A glutamate lying close to an arginine, beside a patch of phenylalanines, is the most distinctive residue of this site. It belongs to an EthD domain-containing protein from Fonsecaea, whose helices and strands face an 85-residue helical minibinder. All structures and outcomes here are computed, so effects on binding are informed guesses rather than measurements.

Target sequence: MAQQHAVKLILFFKRKPGISPVEFEDYYEKNHVPLIEQLFPSCIQRYTRNYIQQESAIEGRAGGSDEAFSDVMTEVWFETEADFADFQHRLADPAIQGPLFADEANFIDRSTIKFYVVREKSSQYKG

Starting binder: GLTPEEREELRKRLETAYIGFTRILHISAAAMAYFSRMLAEELASAEPDPEEIAHNKRQIQENHERYQEAYAQLVETARQLAALD

Folding the sequences together gives this model.
């Protein structure tokens, strides 16, 4: 009985240089999420952010180390192909582009953004 | 002629458009790759579903068109940015 979707995107990106992980999460949730809801008011079925906790993921961090390749994994579901098309159409609209990309510059290292279209599979366990 | 202020505003608008069309280029390319794989898997299945085949083909074509449009816009945006020098 899971809700169906036609397309799912996942995004990975790092915070812009000079801000902390706490500042990044705070900005994303308080500023960027409401902006996304305003700019894409009817085409997104579900929108989640998964903040990668660097301390829990990196075993060698105390002695030198790898940082996680990303600060966040964001998920966007589109219920229909038409909703996915509307999303892409809005990315071509100057009225969307301006506010969207100005806000990305406030907290995202845009050079690190990676997009994937994914096929989600789930298992049902306890209800 | 444009004033220096008008020229700088146009440059910023063009740079913003460049980001947007680059984003569309990447998303549409990822979608084409995804739906091409889904199509290949459906064609190889024991009971290929004609509606699923048509769906995947339609999505490949639509995202190809978005890719082509975004590419054309990037070329034009780059041309206009170069002309501001």
């Amino acid at each position: 009985m899971a809700q169906q979707h036609a397309v799912k995107l996942i995004l990975f990106f790092k915070r812009k240089p000079g801000i902390s992980p706490v500042e990044f999460e705070d900005y994303y949730e308080k500023n960027h999420v409401p902006l996304i809801e305003q700019l894409f008011p009817s085409c997104i079925q579900r929108y989640t952010r998964n903040y990668i906790q660097q301390e829990s993921a990196i075993e060698g961090r105390a002695g030198g180390s790898d940082e996680a390749f990303s600060d966040v994994m964001t998920e966007v579901w589109f219920e229909t192909e038409a909703d996915f098309a509307d999303f892409q159409h809005r990315l071509a609209d100057p009225a969307i582009q301006g506010p969207l990309f100005a806000d990305e510059a406030n907290f995202i290292d845009r050079s690190t953004i990676k997009f994937y279209v994914v096929r989600e599979k789930s298992s049902q366990y306890k209800g | 002629g444009l004033t220096p202020e008008e020229r700088e505003e146009l440059r910023k608008r063009l740079e913003t458009a460049y980001i947007g069309f680059t984003r569309i280029l990447h998303i549409s390319a990822a979608a084409m790759a995804y739906f091409s794989r889904m199509l290949a898997e459906e064609l190889a299945s024991a009971e290929p579903d004609p509606e699923e085949i048509a769906h995947n083909k339609r999505q490949i074509q639509e995202n190809h068109e978005r890719y082509q449009e975004a590419y054309a816009q990037l070329v034009e945006t780059a041309r206009q940015l170069a002309a501001l020098d």

Every mutation is made in the binder and compared with the reference, the best design so far, which at first is the starting binder.

## Trial 1: I19V

I19, on the binder's first helix, rests against the target's F101 and R110. How would I19V change engagement with the target?

Predicted engagement weakens sharply. V19 still meets F101 but loses R110, while the binder's R23 picks up the target's L91. Valine is one carbon smaller, and probably cannot span both neighbors.

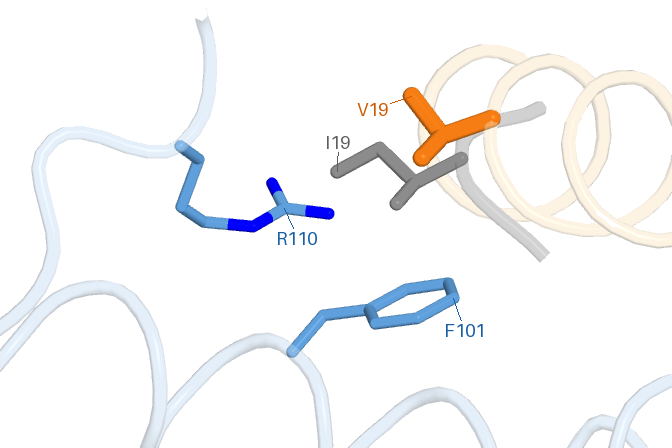
I19V beside F101 and R110, with the old side chain gray, the new one orange and target residues blue. Each close-up shows one of several predicted models, with close polar atoms joined by dashes; some don't hold up in repeat predictions, and the text doesn't count them.

## Trial 2: R23Q

A turn further along, the binder's R23 forms a salt bridge with the target's E104 and lies against F115, close to the like charge of R110. If I introduce R23Q, does binding go down?

Yes, predicted binding drops steeply, and the binder has no reliable placement. Glutamine removes the possible repulsion from R110, but arginine's reach and pairing with E104 presumably matter more.

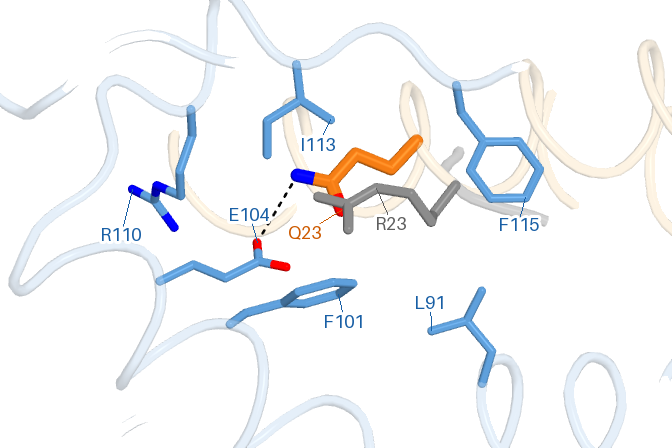
R23Q near target residues E104, R110 and F115.

## Trial 3: I27Y

I27, midway along the first helix, nestles among the target's F84, Q88 and F115. Does I27Y strengthen the binder's hold?

No, binding is predicted to be much weaker, and the arrangement of the complex becomes uncertain. A large, rigid ring with a polar tip probably does not fit this mostly nonpolar hollow.

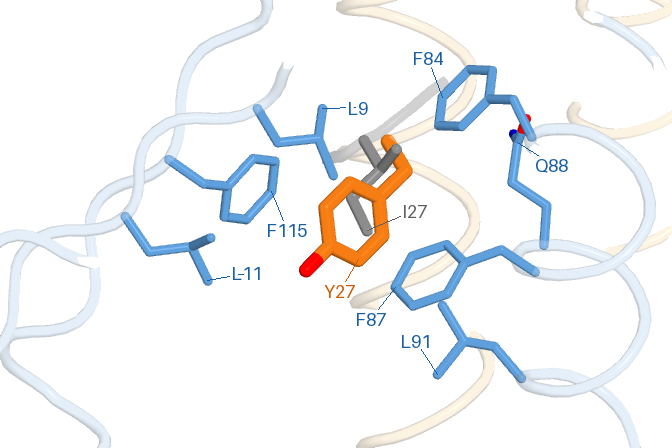
I27Y among target residues F84, Q88, L91 and F115.

## Trial 4: F21V

The binder's F21, also on the first helix, leans on the target's A92. How would F21V change engagement?

It weakens modelled engagement. V21 makes no lasting contact, probably because it is too short to reach A92. The binder's R37 also comes near the target's like-charged R119, which may add to the cost.

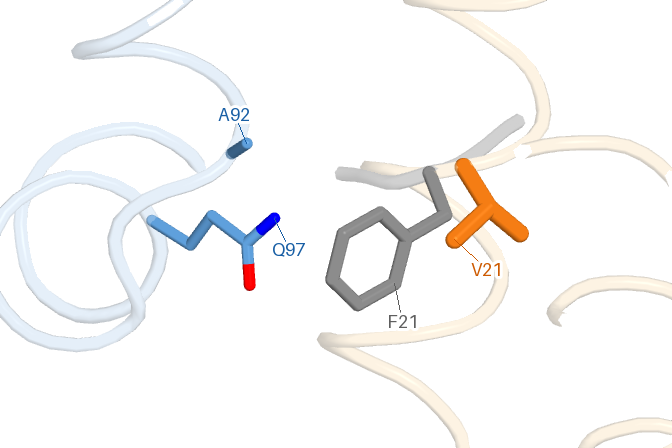
F21V with target residues A92 and Q97.

## Trial 5: R58N

R58 sits on the binder's second helix and has no consistent contact with the target. If I introduce R58N, does binding go down?

No, predicted binding holds about steady. N58 also stays clear of the target, so length and charge seem to matter little here. The reference keeps R58.

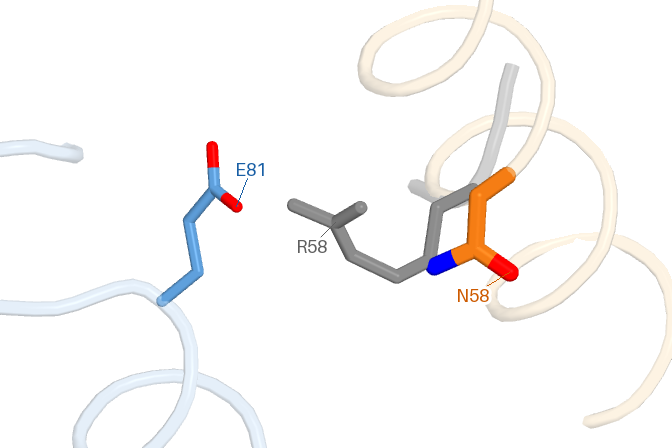
R58N with the target's E81.

## Trial 6: F35Y

F35, on the binder's first helix, touches V7 on a target strand. Does F35Y strengthen the hold?

Yes, it strengthens predicted binding, and F35Y joins the reference. Y35 gives up V7 but lies against the target's E81 and hydrogen-bonds to it. The added hydroxyl suits a carboxylate partner, which likely explains the gain.

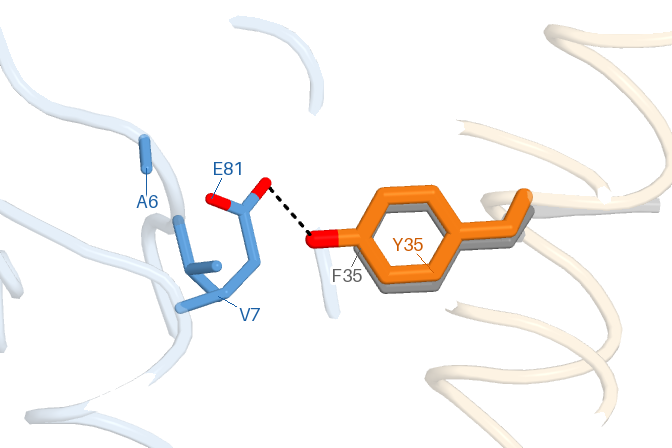
F35Y near target residues V7 and E81.

## Trial 7: R66S

On the second helix, the binder's R66 stretches across the target's A85 and Q88. How would R66S change engagement?

Computed engagement weakens. S66 only grazes Q88. Elsewhere, the binder's Y34 loses the target's V118, and its H55 stops nestling against E81. Arginine's long chain probably supplies a contact surface that serine cannot.

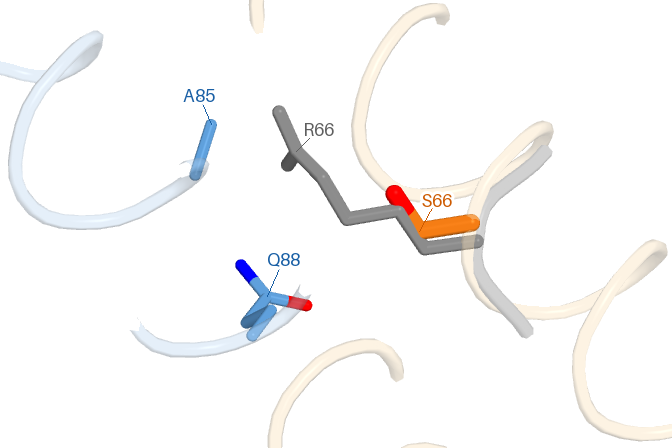
R66S beside target residues A85 and Q88.

## Trial 8: L43E

L43, toward the end of the binder's first helix, makes no sustained contact with the target. If I introduce L43E, does binding go down?

No, predicted binding goes up, and the reference now carries F35Y/L43E. E43 does not engage the target either, and the binder's H55 loses its close packing with E81, so the contacts do not explain the gain. Glutamate may simply suit this part of the binder better.

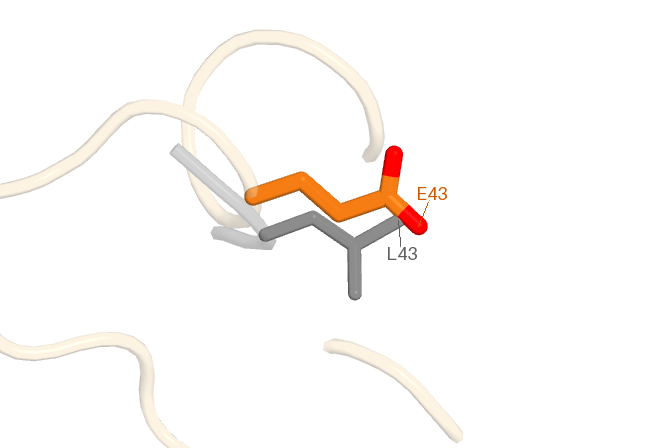
L43E, with no target residue close enough to be drawn.

## Trial 9: M38L

The binder's M38, on the first helix, lies against R119 in a target loop. Does M38L strengthen the hold?

No, modelled binding stays roughly where it was. L38 keeps the contact with R119, suggesting that either medium-sized nonpolar side chain can serve. M38 stays in the reference.

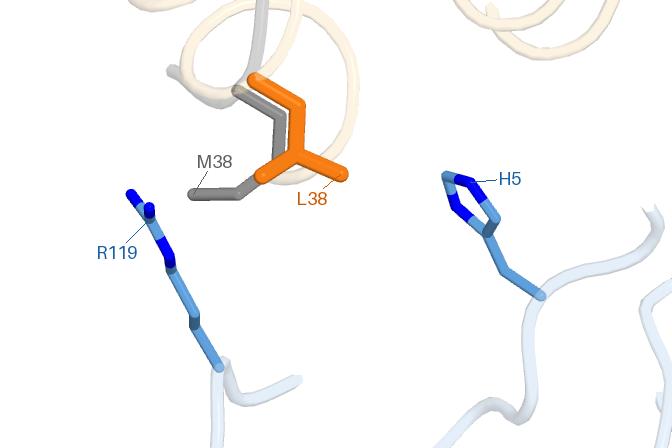
M38L with target residues H5 and R119.

## Trial 10: A30V

A30, on the binder's first helix, just brushes the target strand carrying F115, Y116 and V117. How would A30V change engagement?

It weakens predicted engagement, even though V30 and the binder's H26 both come to rest on F115. Extra bulk may keep the helix from settling against the strand, and valine is also a poorer helix former than alanine.

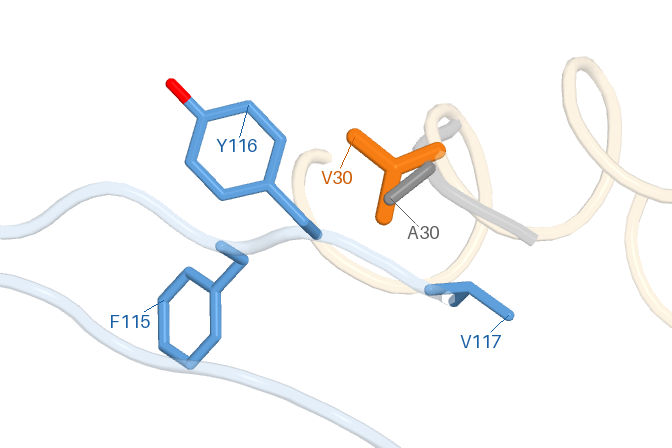
A30V facing target residues F115, Y116 and V117.

## Trial 11: R23L

In the current reference, the binder's R23 touches the target's L91 as well as F115, and still pairs with E104 near R110. If I introduce R23L, does binding go down?

Yes, it drops in the prediction, though less than with glutamine. L23 meets L91, F101 and F115, and the binder's Y35 settles more closely on E81, but the salt bridge is gone. Nonpolar contact seems to make up for only part of that loss.

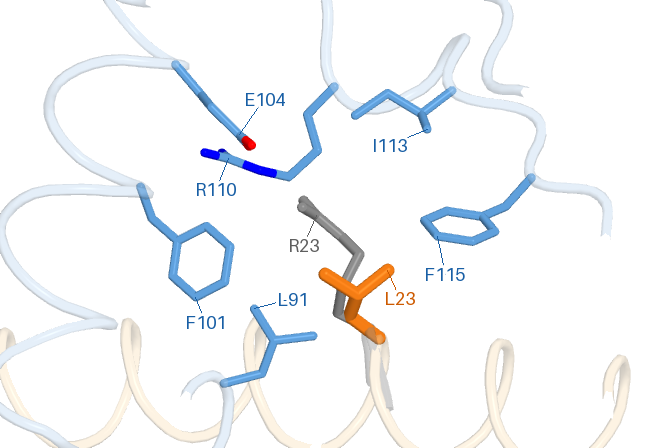
R23L among target residues L91, F101, E104 and F115.

## Trial 12: I27H

The binder's I27 still occupies the space between the target's F84, Q88 and F115. Does I27H strengthen the hold?

No, predicted binding gets far weaker, and no dependable binding position emerges. Histidine is smaller than tyrosine but is also a flat ring with polar atoms. Together, the two results suggest that this hollow prefers a compact aliphatic side chain.

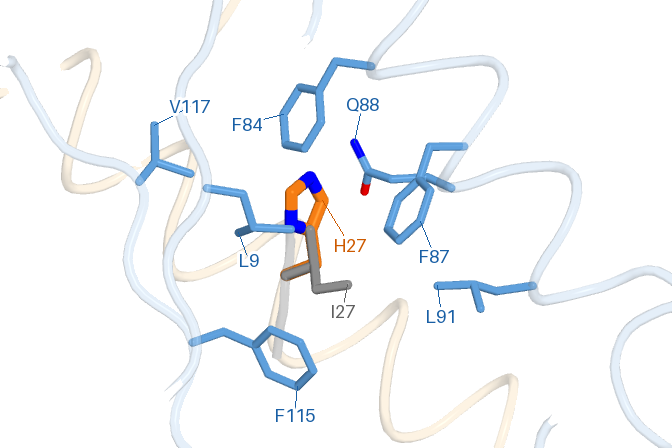
I27H laid onto the reference pose, near target residues F84, Q88, L91 and F115.

## Trial 13: H55N

H55, on the binder's second helix, hydrogen-bonds to the target's E81 and in this reference also rests on the target's H5. How would H55N change engagement?

Engagement is expected to weaken. N55 keeps the hydrogen bond to E81 but loses H5. A small amide can evidently stand in as a hydrogen-bonding group, but probably not for the ring's surface.

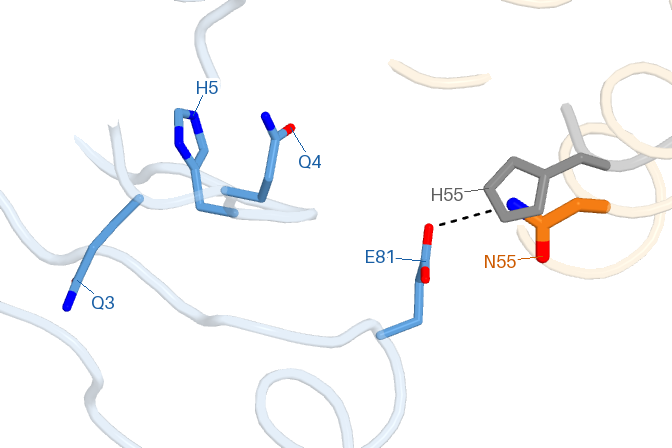
H55N with target residues H5 and E81.

## Trial 14: Y34R

Y34, on the binder's first helix, covers the target's V117, V118 and R119. If I introduce Y34R, does binding go down?

Yes, computed binding falls a long way, and the binder cannot be placed with confidence. The likely reason is that a broad ring suited to the valines gives way to a flexible, positive side chain next to the positive R119.

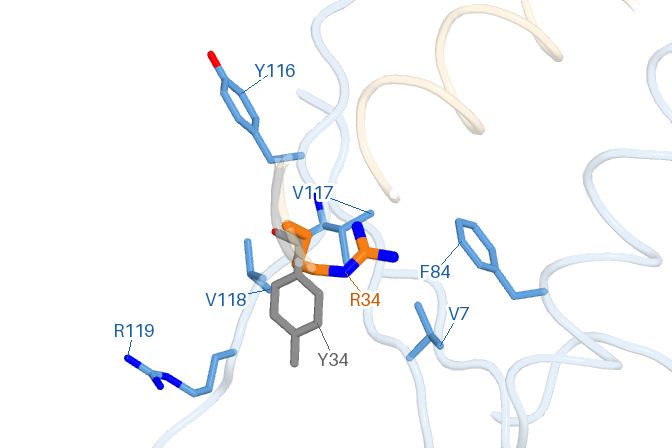
Y34R laid onto the reference pose, near target residues V117, V118 and R119.

## Trial 15: Q59H

Q59, a turn beyond H55 on the binder's second helix, lies against the target's E81. Does Q59H strengthen the hold?

No, predicted binding is much weaker. H59 still touches E81, so the contacts leave the drop unexplained. One possibility is that a rigid ring fits less well where the binder's Y35 and H55 already gather around that glutamate.

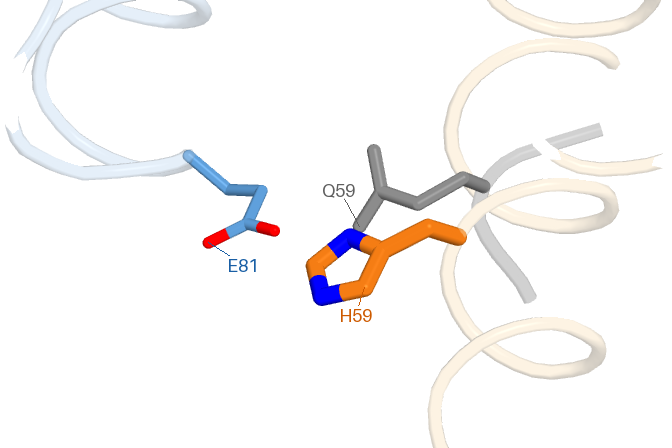
Q59H beside the target's E81.

## Trial 16: H55Q

The binder's H55 links the target's H5 and E81, touching the first and hydrogen-bonding to the second. How would H55Q change engagement?

It greatly weakens modelled engagement. Like asparagine, Q55 retains the bond to E81 and loses H5, which again points to the value of the ring. The contacts do not show why glutamine fares worse than asparagine.

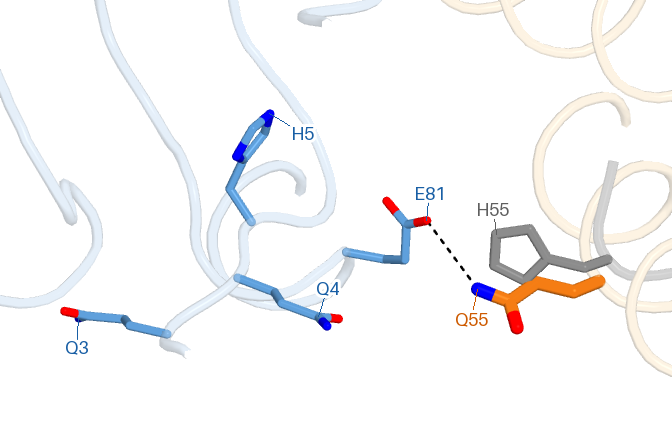
H55Q with target residues H5 and E81.

## Trial 17: A30L

The binder's A30 makes only glancing contact with the target's F115, Y116 and V117. If I introduce A30L, does binding go down?

Yes, predicted binding drops. L30 presses on all of them, and the binder's R23 and Y35 add packing with F101 and E81 respectively, but its Y34 loses V118. Leucine forms helices readily, so bulk is the likelier problem it shares with valine.

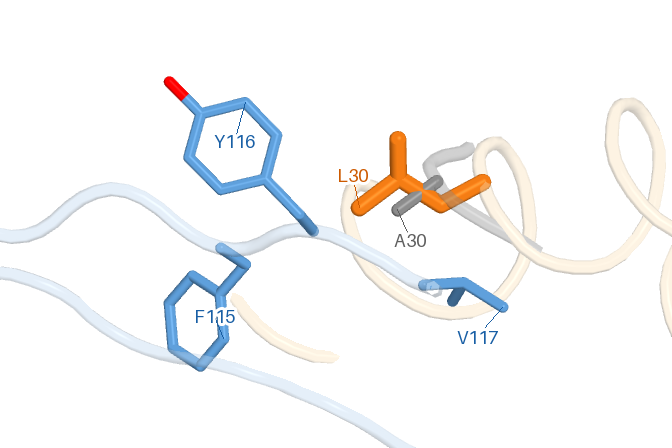
A30L facing target residues F115, Y116 and V117.

## Trial 18: E52Y

E52, early in the binder's second helix, hydrogen-bonds to the target's H5. Does E52Y strengthen the hold?

No, binding is predicted to weaken. Y52 finds no stable contact with the target. The carboxylate presumably meets H5 at a distance and angle that tyrosine's hydroxyl cannot reproduce.

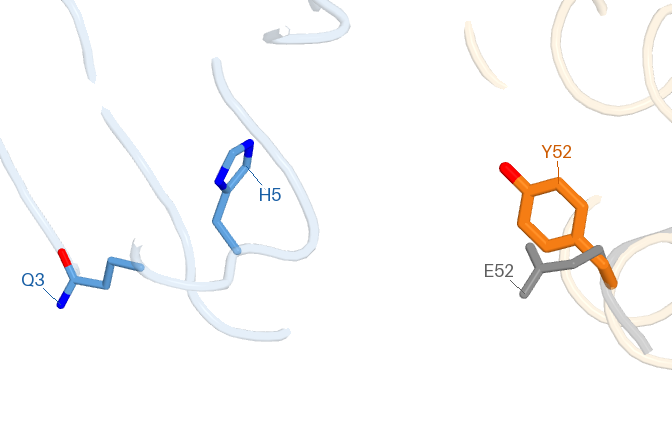
E52Y near target residues Q3 and H5.

## Trial 19: R23K

The binder's R23 runs past the target's L91 and F115 to pair with E104, close to R110. How would R23K change engagement?

Predicted engagement weakens severely, leaving the binder's position in doubt. Lysine keeps the positive charge yet fares worse than leucine, so charge alone is not enough. Arginine's longer reach and flat guanidinium group probably allow both packing and pairing, whereas leucine manages the packing, and lysine and glutamine secure neither.

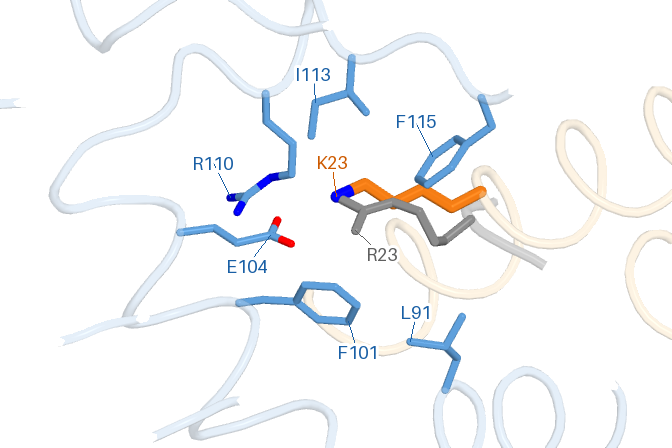
R23K laid onto the reference pose, near target residues L91, E104, R110 and F115.

## What this target wants

The best design overall is F35Y/L43E. Its predicted binding is far better than the starting binder's, and its interface is modelled with confidence.

Final binder: GLTPEEREELRKRLETAYIGFTRILHISAAAMAYYSRMLAEEEASAEPDPEEIAHNKRQIQENHERYQEAYAQLVETARQLAALD

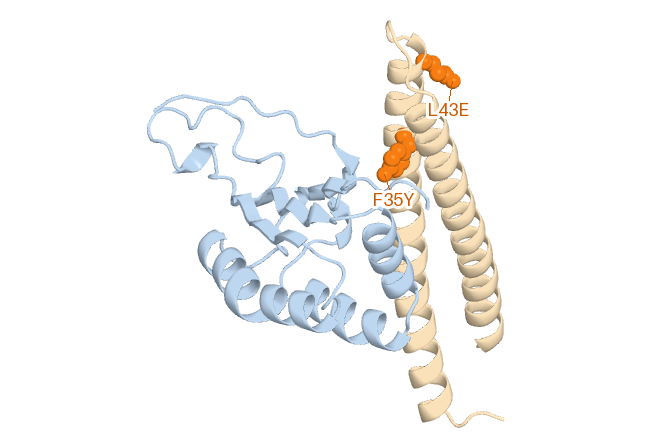
The whole final complex, with the target pale blue, the binder pale orange and the changed side chains as orange spheres.

On the binder's first helix, the predictions favor isoleucine at 19, spanning the target's F101 and R110, and a large nonpolar residue such as phenylalanine at 21, reaching A92. They favor arginine at 23, packing on L91 and F115 while pairing with E104, and isoleucine at 27, against F84 and F115. Along the target's strand, they prefer a small alanine at binder position 30 and tyrosine at 34, while 38 accepts methionine or leucine.

Around the target's E81 and H5, the predictions favor particular polar side chains on the binder: tyrosine at 35, glutamate at 52, histidine at 55 and glutamine at 59. A long side chain at 66 is preferred for covering the target's A85 and Q88. Away from direct contact, glutamate is favored over leucine at 43, and 58 tolerates asparagine.

The changes predicted to be worth avoiding are shorter side chains at binder positions 19, 21 and 66, polar rings at 27 and 59, added bulk at 30, and arginine at 34. The same goes for seemingly conservative swaps such as R23K and H55Q: in these models, keeping a charge or a hydrogen bond does not make up for a change in shape.